# Minibinder mutations against a Streptomyces polyketide synthase

The target is a polyketide synthase from an unclassified Streptomyces, possibly a single domain of it.

Target sequence: MSSNIHPHSQEGLEAWLAEQIATHVGVPSGQILPDVDFADHGLESVSAFVLCGDIETYLDLAIEPTAAWDHPTVRALAQYLRGQLDLRDGPELSGLGSAKDHGGAGS

Starting binder sequence: NNFKLSPRFKSWIRKLPEKEIEELLEEAEKKIKELEKEDPESELKQEFIELRKELEKALKEIRDAKNQ

Predicted complex (target, then binder):
């Protein structure tokens, strides 16, 4: 049920990214598949730069400017962003893990 | 939202080869012209305008350095 998805969960980030990419390429967000390269959806390099800037604004999170090339699918980029949020704030998953003394998960 | 390029992004743009900056600038100009015709009040257009500004600045700096 999408109404129960937290905005910064893996699923929430995937949904948000799909919406942004869909706007750039001019298709409904349901056409953006999570395991398909952005380039295969028609995302241009200049649009990938704008996307990275929007991500920093949306999450208030410093990311590598190359993030969309390094992680070129909705699922991979959302995974990267989830990991960056964990490094900044600590694990976000429901039922937090017990490894808090370790200084973050090495997954 | 407010689209802004962080100092990290601006710094990264300045490290790009001149040819890559020129290619990105050409792409940004094209997107701005398309959005100007199709949706001139587009927030997306404004985001490409901000990127164009930073690309133009980076290109000017590279060219000014070569003219010294």
């Amino acid at each position: 049920m999408s109404s129960n998805i937290h905005p910064h969960s893996q699923e929430g980030l995937e949904a948000w990214l799909a919406e942004q990419i869909a706007t750039h390429v001019g298709v409904p967000s349901g056409q953006i598949l999570p395991d398909v390269d952005f380039a295969d959806h028609g995302l241009e390099s200049v649009s990938a730069f704008v996307l990275c800037g929007d991500i920093e604004t949306y999450l208030d999170l410093a990311i590598e400017p190359t993030a969309a090339w390094d992680h070129p699918t909705v699922r991979a980029l959302a995974q990267y962003l989830r990991g960056q949020l964990d490094l900044r704030d600590g694990p976000e998953l429901s039922g937090l893990g017990s490894a808090k003394d370790h200084g973050g998960a090495g997954s | 939202n407010n689209f802004k390029l962080s100092p990290r992004f601006k710094s990264w743009i300045r490290k790009l080869p001149e040819k890559e900056i020129e290619e990105l600038l050409e792409e940004a100009e094209k997107k701005i012209k398309e959005l100007e015709k199709e949706d001139p009040e587009s927030e997306l257009k404004q985001e490409f305008i901000e990127l164009r500004k930073e690309l133009e600045k980076a290109l000017k700096e590279i060219r000014d350095a070569k003219n010294q």

All binding outcomes here are computed from predicted structures, and nothing is measured.

## 1. Lys31 to Arg

The predicted effect of mutating Lys31 to Arg, in the binder's second helix, is neutral. Lys31 only grazes target His24, Glu44, Val46 and Ser47, whereas the longer Arg donates a hydrogen bond to the His24 backbone. That bond brings no clear benefit, so the starting design remains the reference, the best design so far and the parent of the next mutant.

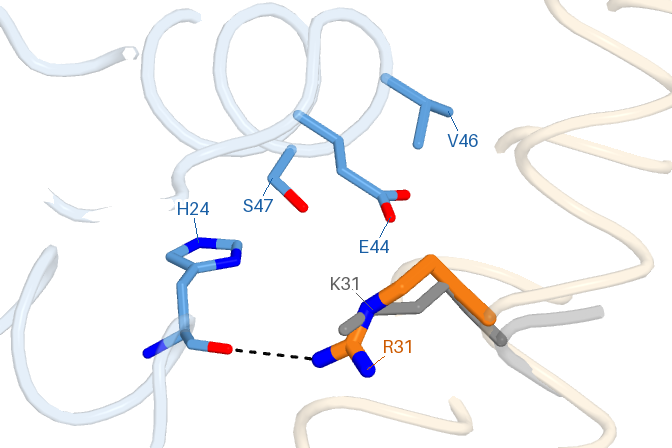
Binder Lys31 to Arg, with the old side chain in gray, the new one in orange and target His24, Glu44, Val46 and Ser47 in blue. The close-ups each come from a single predicted structure, whose polar contacts are dashed; some don't hold up in repeat predictions, and the text doesn't count them.

## 2. Phe3 to Met and Glu27 to Met

The model says Phe3 to Met with Glu27 to Met greatly weakens the interface. In the reference, Phe3 in the binder's opening loop lies against target Val50, Gly53 and Asp54. Glu27 in helix 2 rests on target Val46 and hydrogen-bonds to its backbone, despite the nearby negative charge of target Glu44.

The mutant cannot be placed reliably on the target. Met offers neither a ring nor a carboxylate, so either loss could be responsible. The reference is unchanged.

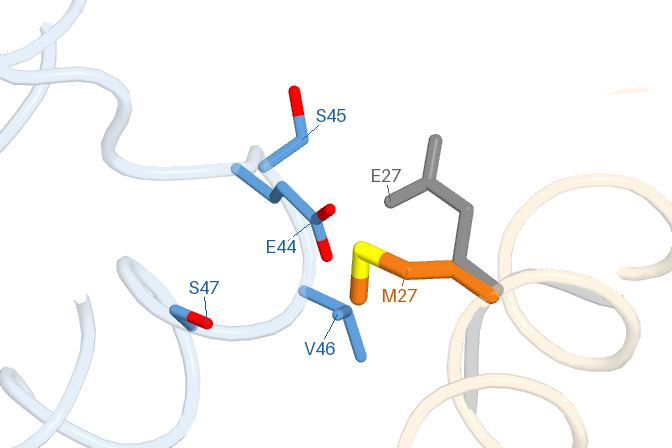
Binder Glu27 to Met, overlaid on the reference pose beside target Glu44, Ser45, Val46 and Ser47.

## 3. Asn2 to Pro and Phe48 to Tyr

The mutant combining Asn2 to Pro and Phe48 to Tyr is predicted to be affinity-enhancing. Binder position 2, in the opening loop, only brushes target Thr57 with either residue. In helix 3, Tyr48 keeps the packing that Phe has with target His24, Val46, Ser47 and Val50, and adds hydrogen bonds to His24 and Ser47.

The new hydroxyl is the likelier source of the gain, since it suits the polar residues around the ring, though the mutations are not separated here. Both carry forward in the new reference.

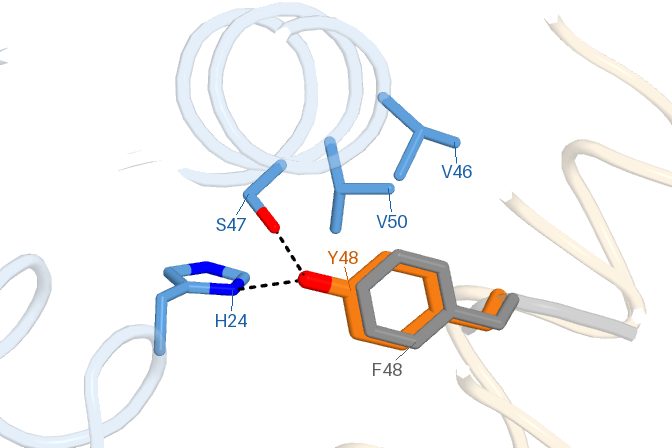
Binder Phe48 to Tyr among target His24, Val46, Ser47 and Val50.

## 4. Phe9 to Trp and Tyr48 to Phe

The computed effect of Phe9 to Trp with Tyr48 to Phe on binding is detrimental. Phe9 in binder helix 1 sits against target Phe49, Cys52 and Pro65, and the larger Trp also reaches Gly53 and Glu56. Binder Phe48 keeps its packing but cannot hydrogen-bond to target His24 and Ser47.

Elsewhere, binder Phe3, Ser6 and Leu51 lose their respective contacts with target Asp54, Glu56 and Val50. The missing hydroxyl, a shift caused by the bulky Trp, or both may explain the decline. Neither mutation is kept.

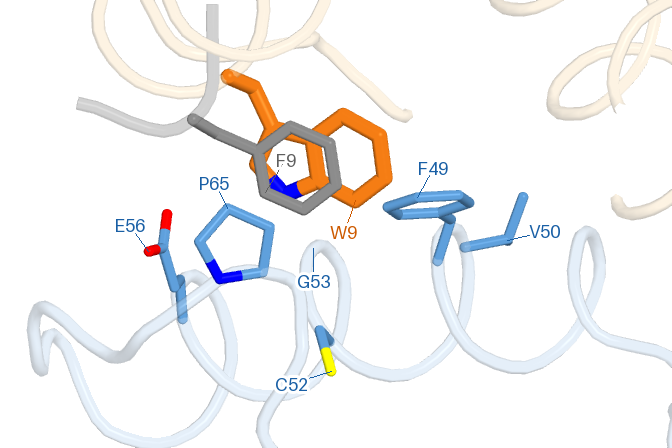
Binder Phe9 to Trp with target Phe49, Val50, Cys52, Gly53, Glu56 and Pro65.

## 5. Lys31 to Arg

According to the model, Lys31 to Arg weakens the interface of the Tyr48-bearing reference. Here binder Lys31 already hydrogen-bonds to the backbone of target His24, while Arg only skims Thr23 and His24. The mutation that adds a bond in mutant 1 now removes one, which suggests that its effect depends on the surrounding residues. Lys31 stays.

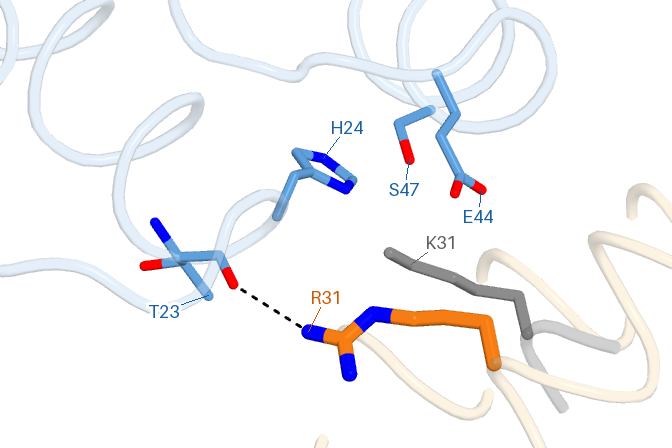
Binder Lys31 to Arg near target Thr23, His24, Glu44 and Ser47.

## 6. Tyr48 to Val

The Tyr48 to Val mutant is modelled as affinity-lowering. The short Val hardly reaches target Val46 and Val50, giving up both the ring's broad packing and the hydrogen bonds to target His24 and Ser47. Binder Leu24 also loses contact with target Val46, and binder Glu34 replaces Glu27 as the acid near target Glu44. This single mutation shows that Tyr48 matters to the prediction, probably through both reach and polarity, and the reference retains it.

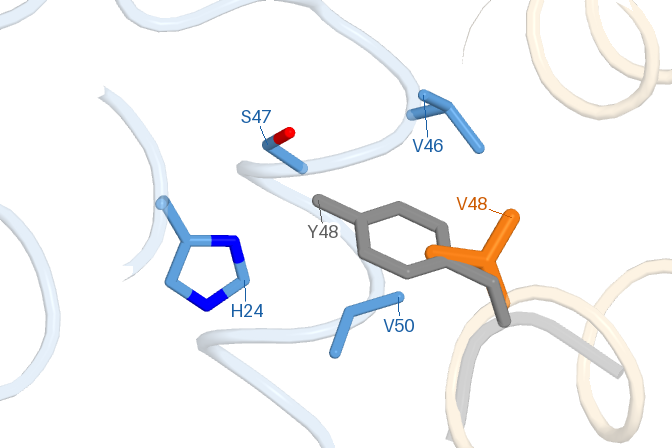
Binder Tyr48 to Val facing target His24, Val46, Ser47 and Val50.

## 7. Tyr48 to Arg and Leu51 to Glu

The expected effect of Tyr48 to Arg with Leu51 to Glu on binding is severely detrimental. In the reference, both of these helix 3 residues cover target Val50, and Tyr48 also bonds to target His24 and Ser47. The mutant has no dependable bound structure from which to read contacts. A plausible cause is the cost of stripping water from charged side chains to set them on a largely nonpolar surface. Both mutations are dropped.

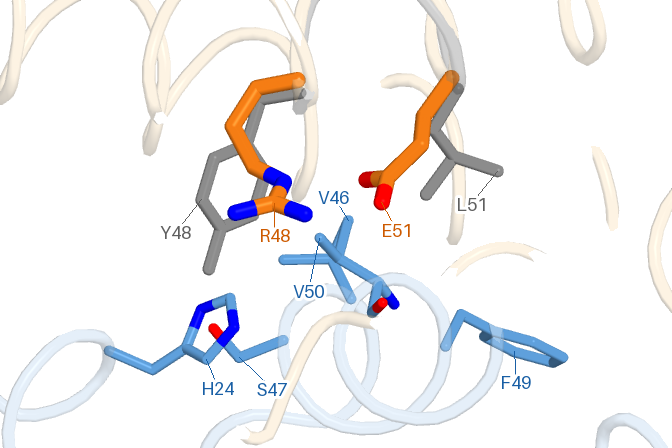
Binder Tyr48 to Arg and Leu51 to Glu, superimposed on the reference pose with target His24, Val46, Ser47, Phe49 and Val50.

## 8. Asn1 to Gln

The model says Asn1 to Gln weakens the interface with the target. The binder's first residue makes only glancing contact with target Thr57, before and after its amide side chain gains a methylene group. The contacts do not explain this result. The reference keeps Asn1.

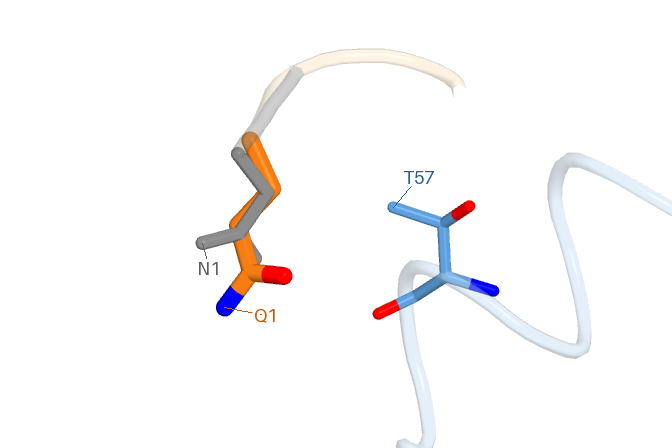
Binder Asn1 to Gln beside target Thr57.

## 9. Trp12 to Phe

The Trp12 to Phe mutant is computed to be affinity-enhancing. From binder helix 1, either ring lies against target Phe49, Pro65 and Thr66, so no new partner accounts for the gain. The smaller Phe, which lacks the polar NH of Trp, may simply fit this mostly hydrophobic patch more comfortably. This mutant becomes the reference.

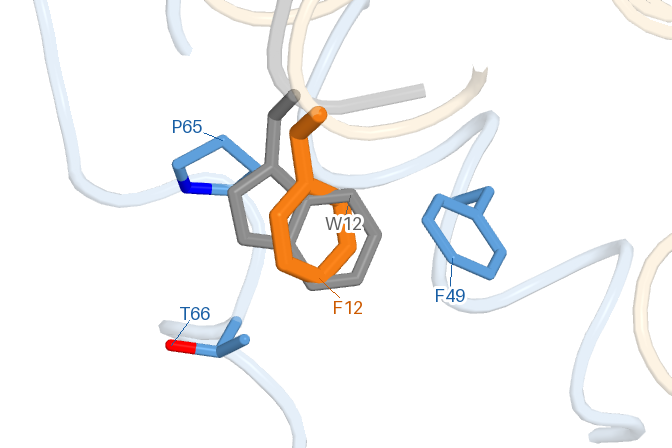
Binder Trp12 to Phe against target Phe49, Pro65 and Thr66.

## 10. Arg8 to Asn and Tyr48 to Val

Arg8 to Asn with Tyr48 to Val has a detrimental effect on predicted binding. Arg8 in binder helix 1 hydrogen-bonds to the backbone of target Ile63, while the shorter Asn only brushes Ile63 and Pro65. Binder Val48 retains packing with target Val46 alone and makes none of the hydrogen bonds of Tyr.

Since Val48 is already unfavorable in mutant 6, the share due to Asn8 is unclear. The reference stands.

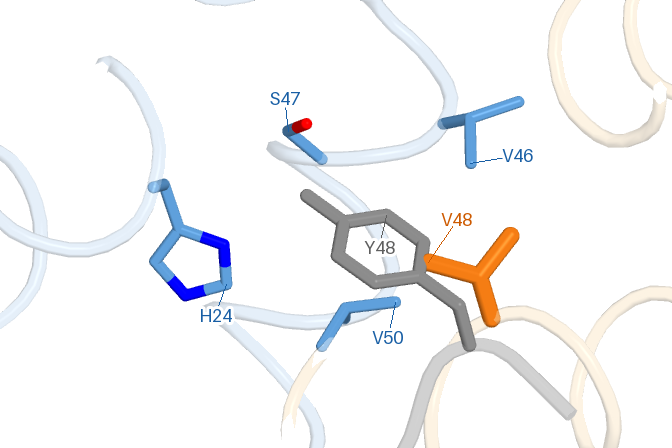
Binder Tyr48 to Val with target His24, Val46, Ser47 and Val50.

## 11. Leu16 to Tyr and Leu24 to Asn

In the model, Leu16 to Tyr with Leu24 to Asn sharply weakens the interface. Leu16, in a binder loop, scarcely meets target Phe49, whereas Tyr packs against it. In helix 2, Asn24 keeps the contacts of Leu with target Ser45, Val46 and Phe49, and adds hydrogen bonds to Ser45 and the Val46 backbone. Binder Glu27 also gains packing with target Glu44, as does binder Leu51 with target Val46 and Phe49.

These added contacts do not account for so large a loss. Burying a polar amide in place of Leu may be costly, or Tyr may strain the loop. Neither mutation carries forward.

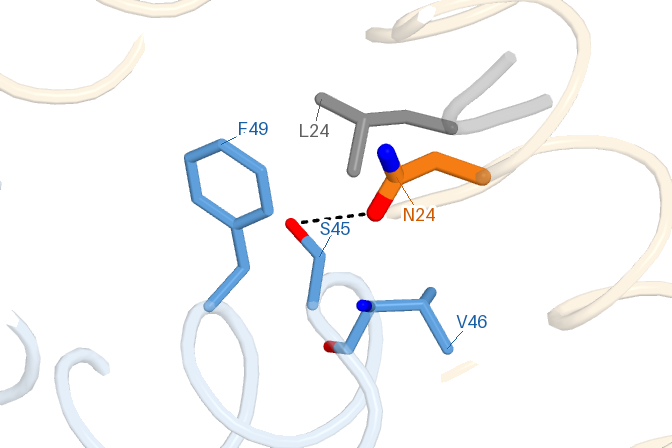
Binder Leu24 to Asn next to target Ser45, Val46 and Phe49.

## 12. Leu51 to Met

The prediction marks Leu51 to Met as affinity-enhancing. Leu51 in binder helix 3 rests on target Val50, while Met spans both Phe49 and Val50. Its longer, flexible chain probably follows this nonpolar surface better, and sulfur often interacts favorably with aromatic rings. Met51 joins the reference.

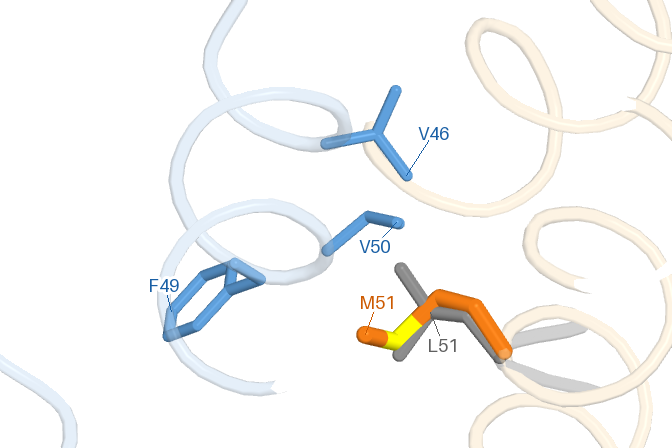
Binder Leu51 to Met near target Val46, Phe49 and Val50.

## 13. Lys30 to Arg and Lys31 to Arg

The modelled effect of Lys30 to Arg with Lys31 to Arg on binding is neutral. In binder helix 2, Arg30 turns a marginal contact with target Glu44 into a salt bridge, and Arg31 preserves the hydrogen bond to the target His24 backbone. Binder Glu27 gains packing with target Glu44 as well. The salt bridge may add little because water competes for both charges. The reference keeps both lysines.

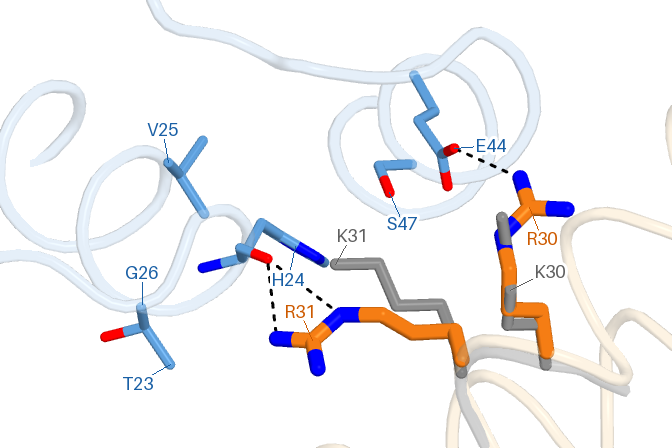
Binder Lys30 to Arg and Lys31 to Arg with target Thr23, His24, Val25, Gly26, Glu44 and Ser47.

## 14. Phe12 to Pro and Tyr48 to Trp

The model says Phe12 to Pro with Tyr48 to Trp drastically weakens the interface. In the reference, binder Phe12 covers target Phe49, Pro65 and Thr66, and binder Tyr48 combines packing with bonds to target His24 and Ser47.

No trustworthy placement emerges for the mutant. Pro removes an aromatic ring and may distort helix 1, as it has no backbone NH to donate, while Trp is bulkier than Tyr and lacks its hydroxyl. Either could be responsible, and neither is kept.

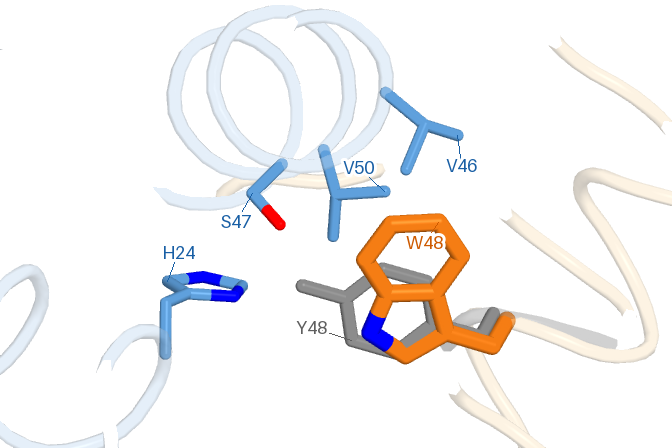
Binder Tyr48 to Trp, overlaid on the reference pose among target His24, Val46, Ser47 and Val50.

## 15. Asn1 to Leu and Phe3 to Leu

The mutant carrying Asn1 to Leu and Phe3 to Leu is predicted to be affinity-lowering. Binder position 1 loses its faint contact with target Thr57. Leu3 meets the same target residues as Phe3, namely Val50, Gly53 and Asp54, but a flat ring may lie better over the surface that glycine leaves open. Position 1 is also sensitive in mutant 8, so the cause stays uncertain. The reference does not change.

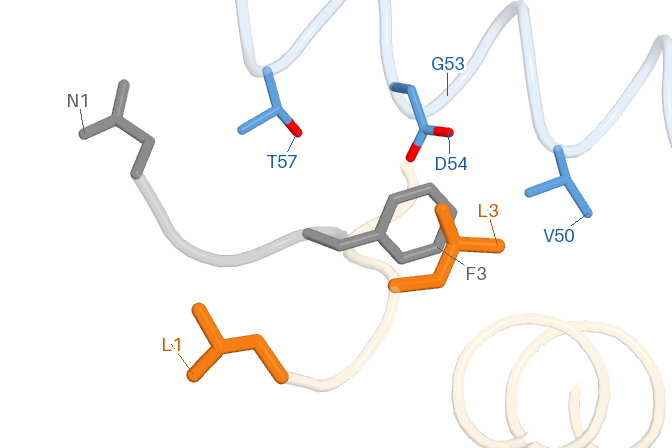
Binder Asn1 to Leu and Phe3 to Leu along target Val50, Gly53, Asp54 and Thr57.

## 16. Phe9 to Val and Glu27 to Tyr

The effect of Phe9 to Val with Glu27 to Tyr on predicted binding is strongly detrimental. In the reference, binder Phe9 nestles against target Phe49, Cys52 and Pro65, and binder Glu27 hydrogen-bonds to the backbone of target Ser45 and Val46.

The mutant's position on the target is too uncertain to interpret. Val is probably too short to replace the ring, and Tyr is unlikely to accept backbone hydrogen bonds as a carboxylate does. Both mutations are discarded.

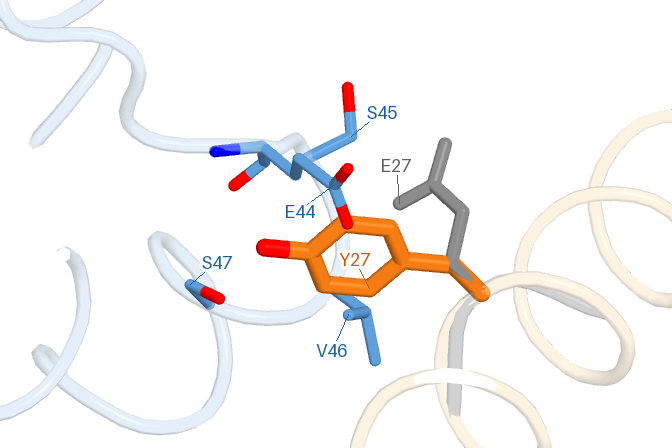
Binder Glu27 to Tyr, superimposed on the reference pose beside target Glu44, Ser45, Val46 and Ser47.

## 17. Lys31 to Arg

The model says Lys31 to Arg leaves the interface of the current reference about as strong as before. Binder Lys31 bonds to the backbone of target His24, and Arg bonds to the backbones of both Thr23 and His24. The extra bond gives no clear advantage, perhaps because it merely replaces one to water. Lys31 is retained.

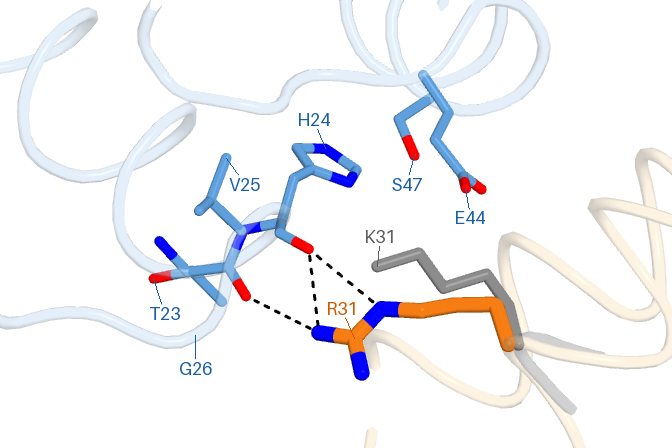
Binder Lys31 to Arg near target Thr23, His24, Val25, Gly26, Glu44 and Ser47.

## Final design

The best design is mutant 12, which carries Asn2 to Pro, Trp12 to Phe, Phe48 to Tyr and Leu51 to Met. Its predicted binding is far better than that of the starting design, and its interface is modelled with confidence.

Final binder sequence: NPFKLSPRFKSFIRKLPEKEIEELLEEAEKKIKELEKEDPESELKQEYIEMRKELEKALKEIRDAKNQ

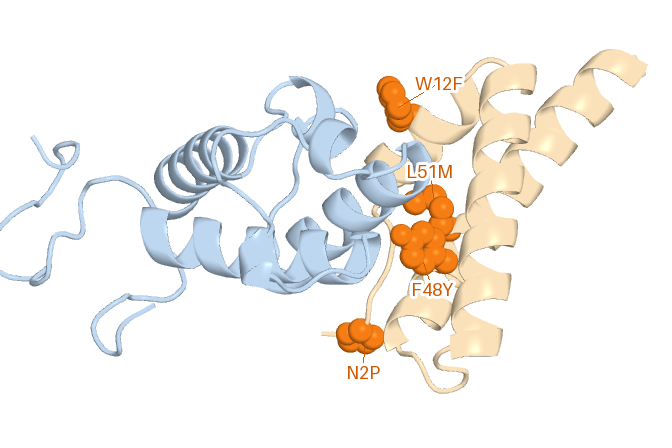
The final complex, with the target in pale blue, the binder in pale orange and the side chains that differ from the start as orange spheres.

## What this target wants from a binder

The predictions favor hydrophobic cover over target Val46, Phe49 and Val50, extending to Gly53 and Pro65. The binder supplies this with Phe at positions 3, 9 and 12, Leu at 24 and Met at 51, while its Leu44 rests on target Thr23 and His24. Single mutations support Phe over Trp at 12 and Met over Leu at 51. The evidence for positions 3, 9 and 24 comes only from paired mutations.

At binder position 48 the predictions favor Tyr, whose ring packs against the target's valines while its hydroxyl bonds to target His24 and Ser47. The best design also bonds binder Ser6 to target Glu56, pairs binder Arg8 with target Glu64, and holds the target backbone through binder Glu27 and Lys31. Glu27 looks worth keeping despite its closeness to target Glu44, although it is never replaced alone.

The predictions disfavor a small residue at binder position 48. They also disfavor mutants that include charges at 48 and 51, loss of the ring at 3, 9 or 12, or Asn24 together with Tyr16. Both mutants that replace Asn1 fare worse, without a clear structural reason, and Arg at 30 and 31 brings no predicted gain. An added hydrogen bond or salt bridge is not enough in itself, and appears most useful when the hydrophobic fit is preserved.